# Substitutions in a minibinder against a helix-turn-helix domain protein

The starting design was an 89-residue minibinder with three helices and a short strand, modelled against a helix-turn-helix domain protein from Candidatus Izimaplasma. All structures and binding outcomes here were predicted by computation, and none was measured.

Target sequence: MNNLGTRLKRIREDKGFPQKLIADHLGLHRSNYSKIESNIQRLTPKQIKLFCEFCDVSADYLLGVESKNKVVISTQDRDELVDKIEYIKSLLNK

Starting design: PEEMLDMLLEQARRMGENGGIIPERALREFERALMRQLRLVRDELIRRVREAGGSEEEVERIRELAFRIAMSLNRLFARIMRNPAPNNQ

Here is the predicted structure of the unmutated complex.
């Protein structure tokens, strides 16, 4: 489990969150959180729970346990996703 | 060029196939790829502003825009993830 901080960092970066945002939610100074992401400090079970709640990810996903679960994307959510990607793409055309 | 965004866009359009059923892992990989592209777009826009002699205020507005888009995407993916397919057991 020595790579858990690396997975936290990956998830945070994938979500586009700065370290300070996560640190504040966990009740930590940013420097302490930085050490957690660098695998210098271990996470407590409470910190794992708070991270998963804030980032809206399962503990299985954080821990790297392969999920067999499937989800259903509604037409409304799919259209919204398409619109957001089109918007991002349009920023390069200005 | 925007080849990766075009690929992600086409993938998103096809997500309605098979009743909208998507493996959770595939959706998270898609989210990861899309957030990476957003960061690359952000960095490119900043580069263009600085090359044009733009202010740090303009750069900060780009960072804020990218952050708001990322938060919007996070809420969308979270909403999708809360809708499990039948027989996930």
């Amino acid at each position: 489990m020595n790579n858990l901080g690396t997975r936290l960092k990956r998830i945070r970066e994938d979500k586009g969150f700065p370290q300070k945002l996560i640190a504040d939610h966990l009740g930590l100074h940013r420097s302490n959180y930085s050490k957690i992401e660098s695998n210098i400090q271990r996470l407590t079970p409470k910190q794992i729970k708070l991270f998963c709640e804030f980032c809206d990810v399962s503990a299985d996903y954080l821990l790297g346990v392969e999920s067999k679960n499937k989800v259903v994307i509604s037409t409304q959510d799919r259209d919204e996703l398409v619109d957001k990607i089109e918007y991002i793409k349009s920023l390069l055309n200005k | 060029p925007e080849e990766m965004l075009d690929m992600l866009l086409e993938q998103a359009r096809r997500m309605g196939e098979n009743g909208g059923i998507i493996p959770e892992r595939a959706l998270r990989e898609f989210e990861r790829a899309l957030m990476r592209q957003l960061r690359l777009v952000r960095d490119e826009l900043i580069r263009r502003v600085r090359e044009a002699g733009g202010s740090e205020e303009e750069v900060e507005r780009i960072r804020e825009l990218a952050f708001r888009i990322a938060m919007s995407l996070n809420r969308l993916f979270a909403r999708i993830m809360r809708n499990p397919a039948p027989n996930n057991q």

All three binder helices packed around the target's C-terminal helix, covering its L81, I85, I88 and L91. Binder residues G20, I22 and A85 made backbone hydrogen bonds with the target strand region, K70 to I73. The binder's second and third helices also reached a charged patch around target D14, K15 and D56.

Each trial was made on the template, the best design so far, and compared with it. Residues belong to the binder unless marked as the target's.

## Trial 1: E to V at position 2, V to A at position 41

In the first helix, E2 grazed target L92. In the second, V41 packed against target I88, L91 and L92.

By the score, the variant was level with the template. V2 met target K89 and L92, while A41 kept only target L92. Added nonpolar contact may have offset the smaller alanine.

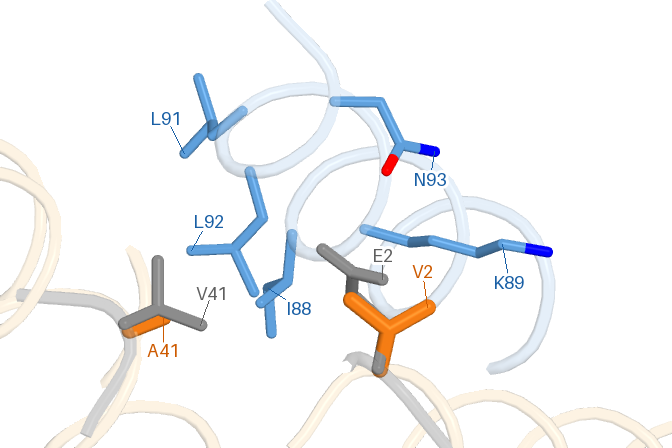
V to A at position 41 and E to V at position 2 near target I88, K89, L91 and L92, with old side chains gray, new ones orange and target residues blue. Only one of the repeated predictions is pictured each time, with dashes for its possible hydrogen bonds; only those that persist from model to model count as bonds in the text.

## Trial 2: R to Y at position 39, R to K at position 48

These second-helix arginines hydrogen-bonded to the target backbone, R39 at E13 and R48 at L92.

The score was essentially unchanged. Y39 bonded to the backbone of target G16 instead, and K48 preserved its predecessor's bond. Other hydrogen-bond donors apparently could serve at both sites.

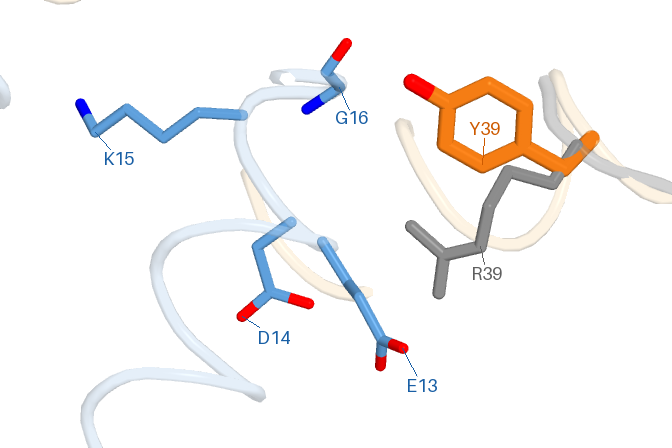
R to Y at position 39, beside target E13 to G16.

## Trial 3: G to W at position 20, N to D at position 88

Loop residue G20 paired with the backbone of target I73. In the tail, N88 touched target N69 and K70.

Neither design was superior by the score. W20 retained the backbone bond and added packing on target I73, whereas D88 made no lasting contact. A gain and a loss may have cancelled.

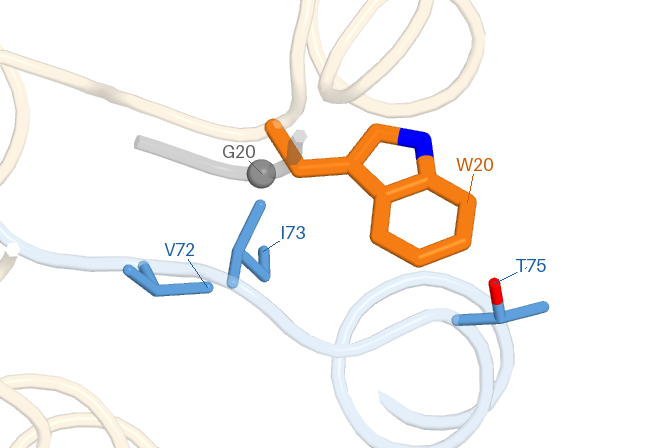
G to W at position 20, with target V72, I73 and T75.

## Trial 4: N to S at position 74, A to G at position 78, N to P at position 87

On the third helix, N74 hydrogen-bonded to target K15 and lay against target F17, while A78 rested on target D56. Tail residue N87 had no steady partner.

The variant was superior by the score, and all three substitutions entered the template. S74 bonded to both target K15 and D56, G78 only brushed that aspartate, and P87 stayed free. F67 and M71 gained packing on target F17 and F54, respectively. Smaller side chains may have let the helix settle closer, though no substitution was tested alone.

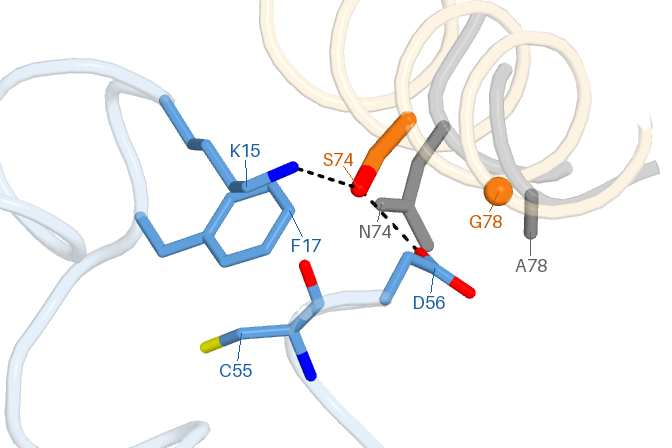
N to S at position 74 and A to G at position 78, with target K15, F17 and D56.

## Trial 5: M to S at position 15, F to H at position 30

M15, in the first helix, packed on target I73 and L81. F30, in the second, covered target L81 and I85.

This pair proved superior by the score and was carried forward. Yet S15 only skimmed target I73 and R78, and H30 hardly reached target L81 and I85. The contacts did not explain the improvement.

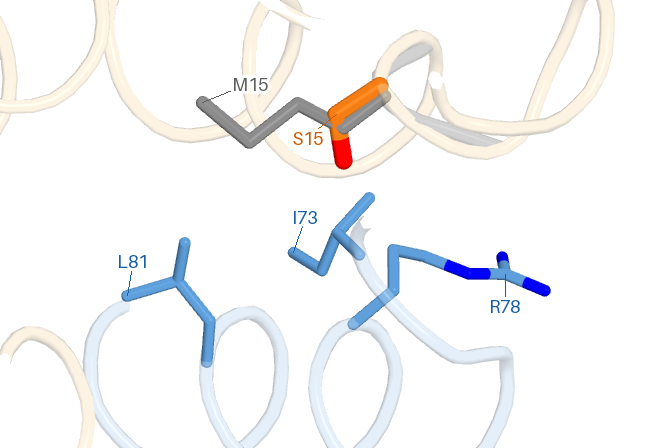
M to S at position 15, near target I73, R78 and L81.

## Trial 6: L to Y at position 5, R to K at position 32, P to E at position 86

First-helix L5 lay against target I88 and K89. Second-helix R32 touched target D14 and hydrogen-bonded to target Y61. Tail residue P86 grazed target V72.

The result was a tie by the score. Y5 kept both contacts, suggesting room for a ring. K32 barely reached the arginine's partners, and E86 had none.

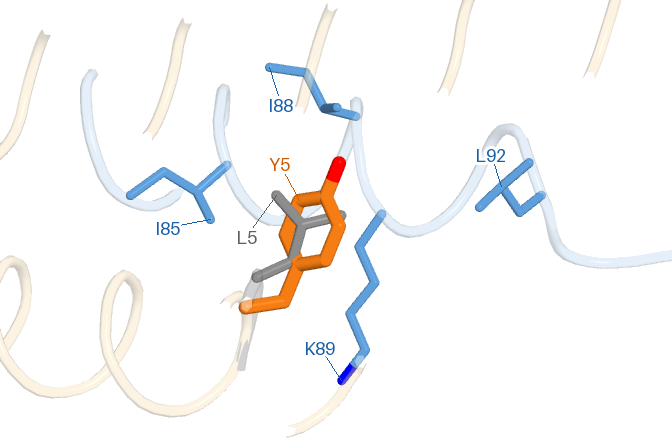
L to Y at position 5, with target I88 and K89.

## Trial 7: G to K at position 19, I to T at position 80

Loop residue G19 brushed target V72, and third-helix I80 packed on target I73 and D77.

By the score, the variant was far inferior. K19 found no partner. T80 still touched target I73 and hydrogen-bonded to target D77, but A85 lost its packing on target V71. Threonine may have been too polar here, or the loop may have needed glycine's flexibility.

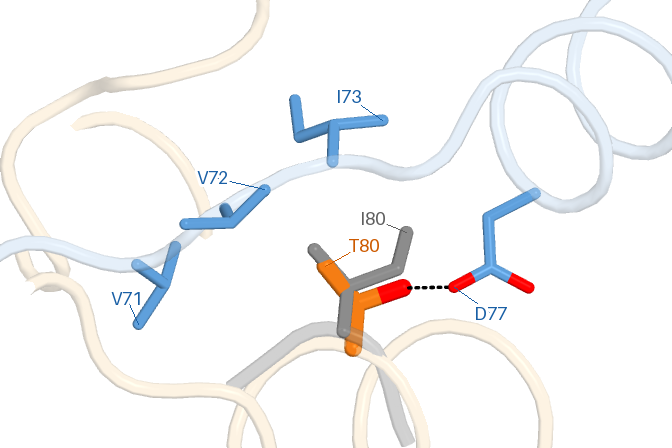
I to T at position 80, with target I73 and D77.

## Trial 8: I to Y at position 21, L to T at position 27

Strand residue I21 rested on target K70, while second-helix L27 barely met target V71.

The score did not separate variant from template. Y21 packed on target V72 instead, and T27 remained marginal. Strand pairing runs through the backbone, which may explain the tolerance.

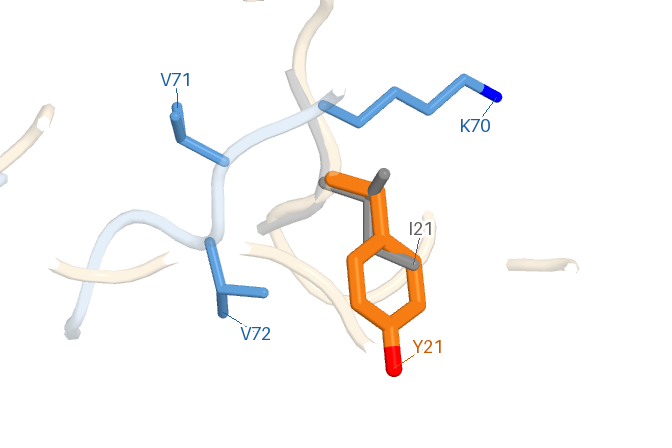
I to Y at position 21, along target K70, V71 and V72.

## Trial 9: S to A at position 74, M to F at position 81

S74 bridged target K15 and D56. Farther along the third helix, M81 lightly touched target V71.

The variant came out inferior by the score. A74 packed on target F17 but, lacking a hydroxyl, lost both hydrogen bonds. F81 only grazed target D56 and V71. The broken bridge was a plausible cause, although the added ring could also have contributed.

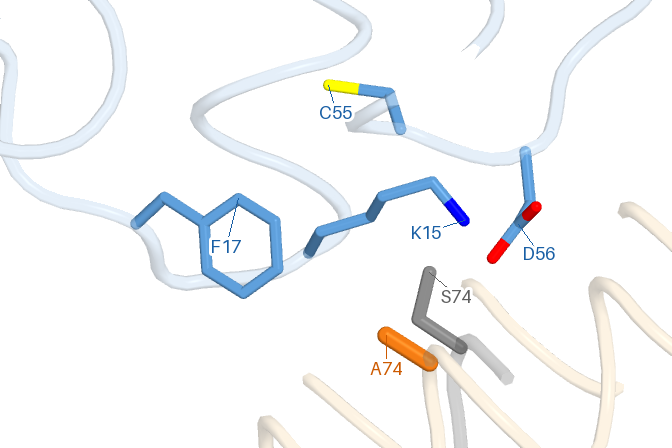
S to A at position 74, with target K15, F17 and D56.

## Trial 10: L to V at position 9, L to I at position 73

First-helix L9 covered target V82, I85 and E86. Third-helix L73 leaned on target K84.

These substitutions left the score about the same. V9 lost target V82, and I73 only brushed target K84 and I88. L5 and L8 gained contact with target I85, perhaps compensating.

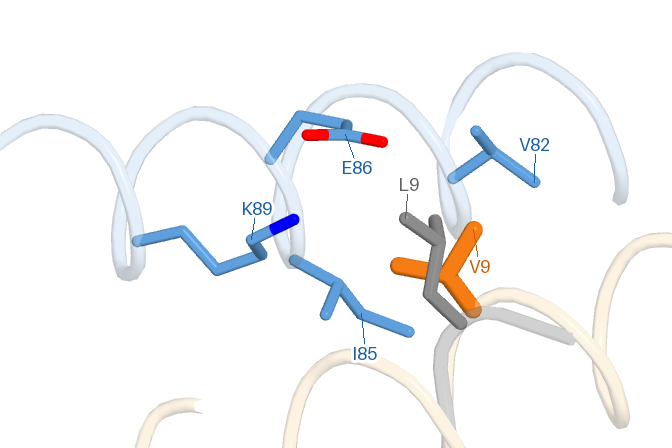
L to V at position 9, with target V82, I85 and E86.

## Trial 11: G to T at position 16, R to A at position 25, M to Y at position 81

All three original residues made only light contact: first-helix G16 with target R78, second-helix R25 with target E66 and S67, and M81 with target V71.

The combination was far inferior by the score. T16 packed on target T75 and R78 and hydrogen-bonded to the latter, A25 touched nothing steadily, and Y81 grazed target D56 and V71. S74 lost its bond to target D56. As in trial 9, a ring at position 81 accompanied that loss and may have disturbed the patch.

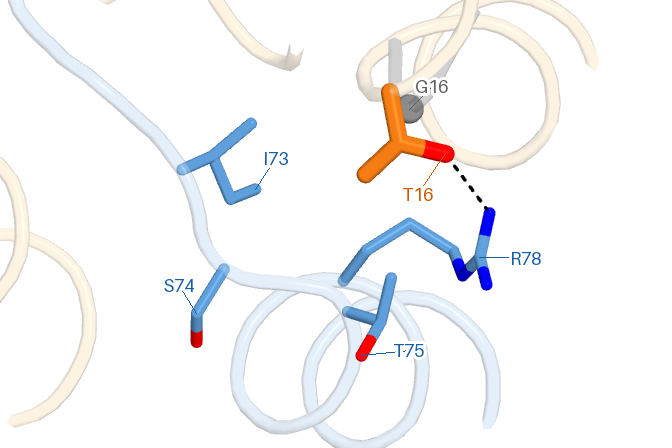
G to T at position 16, near target T75 and R78.

## Trial 12: R to Y at position 32, L to I at position 76

R32 contacted target D14 and Y61. On the third helix, L76 nestled among target D77, E80, L81 and K84.

The score placed this variant far below the template. Y32 packed on target D14, K15 and Y61 without the arginine's hydrogen bond. I76 kept only target E80 and K84, and S74 again lost target D56. Isoleucine's branching may have fitted poorly, or the acidic target D14 may have favored a positive neighbor.

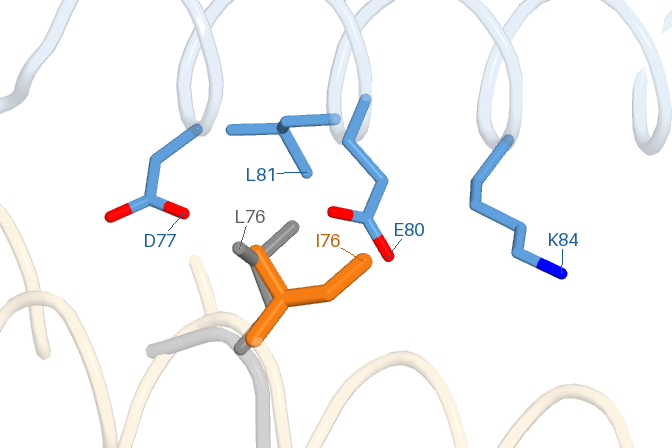
L to I at position 76, among target D77, E80, L81 and K84.

## Trial 13: A to G at position 12, E to A at position 24, R to M at position 32

First-helix A12 packed on target L81. Second-helix E24 hydrogen-bonded to target S67 and the backbone of target N69. R32 still met target D14 and Y61.

Judged by the score, the variant was inferior. G12 made only glancing contacts, A24 kept just the backbone bond, and M32 packed on target D14 and K15 without bonding to target Y61. Any of these losses could have mattered.

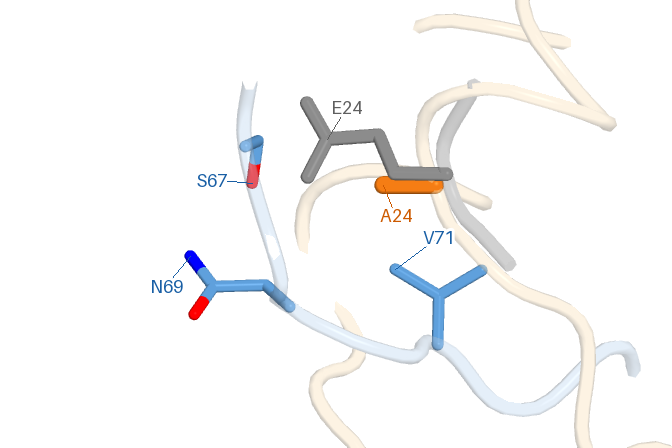
E to A at position 24, with target S67 and N69.

## Trial 14: L to V at position 5, R to L at position 28

L5 touched target I88 and K89. Second-helix R28 packed on target V57 and Y61 and bonded to the backbone of target D56, despite lying near the like-charged target K15.

A far inferior design resulted, by the score. V5 kept only target K89, and L28 only target Y61. Lost reach and hydrogen bonding probably outweighed any relief from charge repulsion.

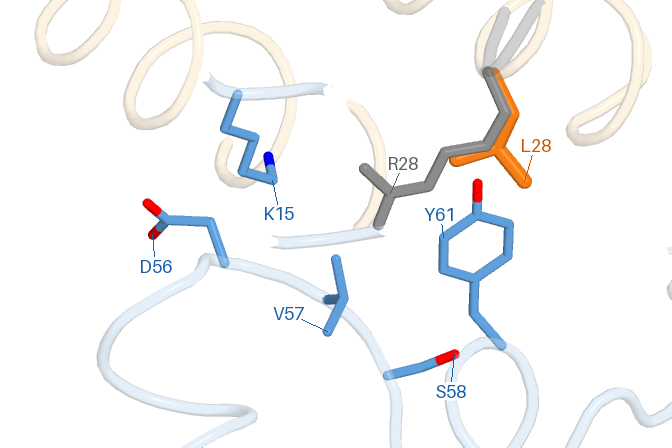
R to L at position 28, with target K15, D56, V57 and Y61.

## Trial 15: R to M at position 13, R to P at position 75, A to H at position 85

First-helix R13 formed a salt bridge with target E86. Third-helix R75 formed one with target D56 and bonded to the backbone of target F54. Tail residue A85 paired with target K70 and touched target V71.

This variant was inferior by the score. M13 and P75 retained only packing, on target V82 and D56 respectively. H85 kept its backbone bond but traded target V71 for V72. Losing both salt bridges was a likely cost, and proline may have distorted the helix.

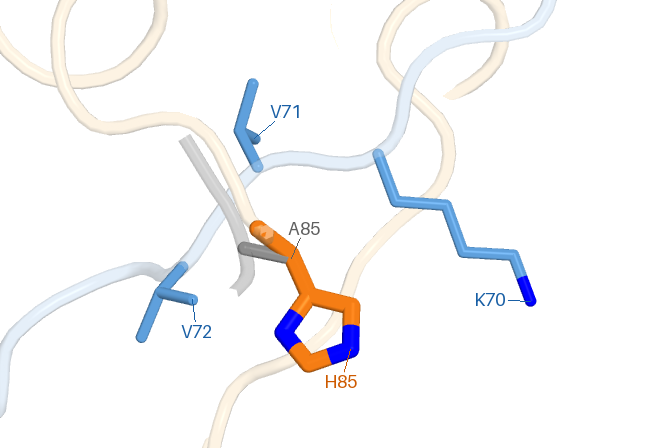
A to H at position 85, along target K70, V71 and V72.

## Trial 16: L to V at position 73, N to R at position 83

L73 rested on target K84, and loop residue N83 hydrogen-bonded to the backbone of target V72.

The two designs were comparable by the score. V73 hardly reached target K84, and R83 had no stable contact, so both original interactions appeared dispensable.

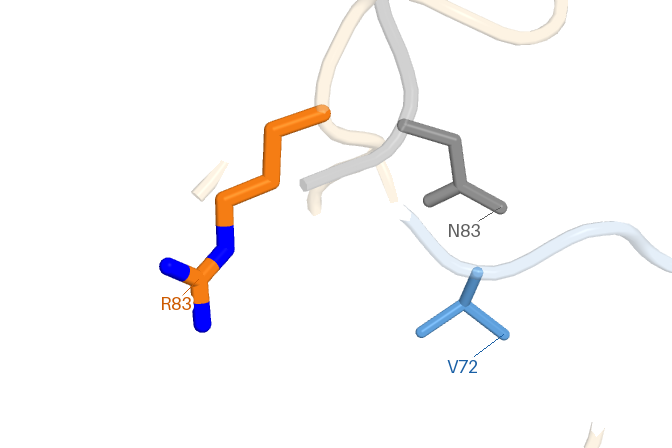
N to R at position 83, beside target V72.

## Trial 17: G to T at position 16, F to I at position 67

G16 brushed target R78, while third-helix F67 packed on target F17 and L21.

By the score the variant was superior, and it became the template. T16 repeated its contacts with target T75 and R78. I67 shifted to target P18, while A70 gained target F17 and M71 gained target L21, suggesting that removing the ring let neighbors pack closer. Neither substitution was isolated, but T16 now seemed an unlikely sole cause of the decline in trial 11.

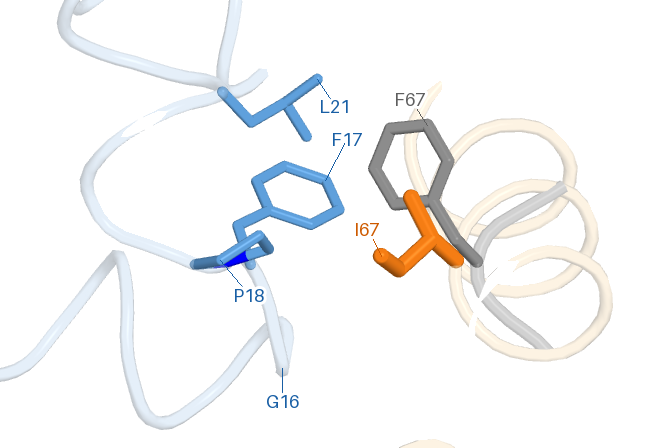
F to I at position 67, with target F17, P18 and L21.

## The final design

The best design combined the substitutions from trials 4, 5 and 17. It was far superior to the start by the score, and its interface was predicted with confidence.

Final design: PEEMLDMLLEQARRSTENGGIIPERALREHERALMRQLRLVRDELIRRVREAGGSEEEVERIRELAIRIAMSLSRLFGRIMRNPAPPNQ

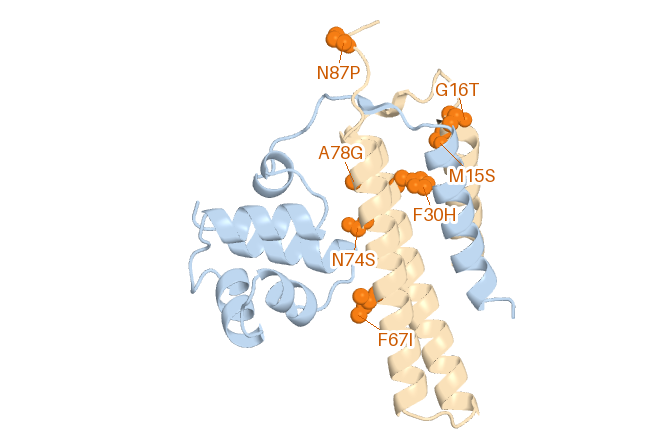
The final complex, with the target pale blue, the binder pale orange and side chains that differ from the start as orange spheres.

## What this target wants from a binder

The predictions favored nonpolar coverage of the target's C-terminal helix by L5, L9, A12, L34, L38, I69, L76 and F77, with I80 beside target I73. Backbone bonds from positions 20, 22, 24 and 85 held the target strand region.

At the charged patch, they favored a small hydroxyl at position 74 between target K15 and D56, with arginines at 28 and 75 and a positive residue at 32. Smaller residues at 15, 30, 67 and 78, and threonine at 16, featured in superior designs. Positions 21, 39, 73 and 83 appeared tolerant.

The predictions argued against rings at position 81, stripping those positive charges, isoleucine at 76, and lysine at 19 combined with threonine at 80. Because substitutions always came in groups, each single-position preference remains an inference.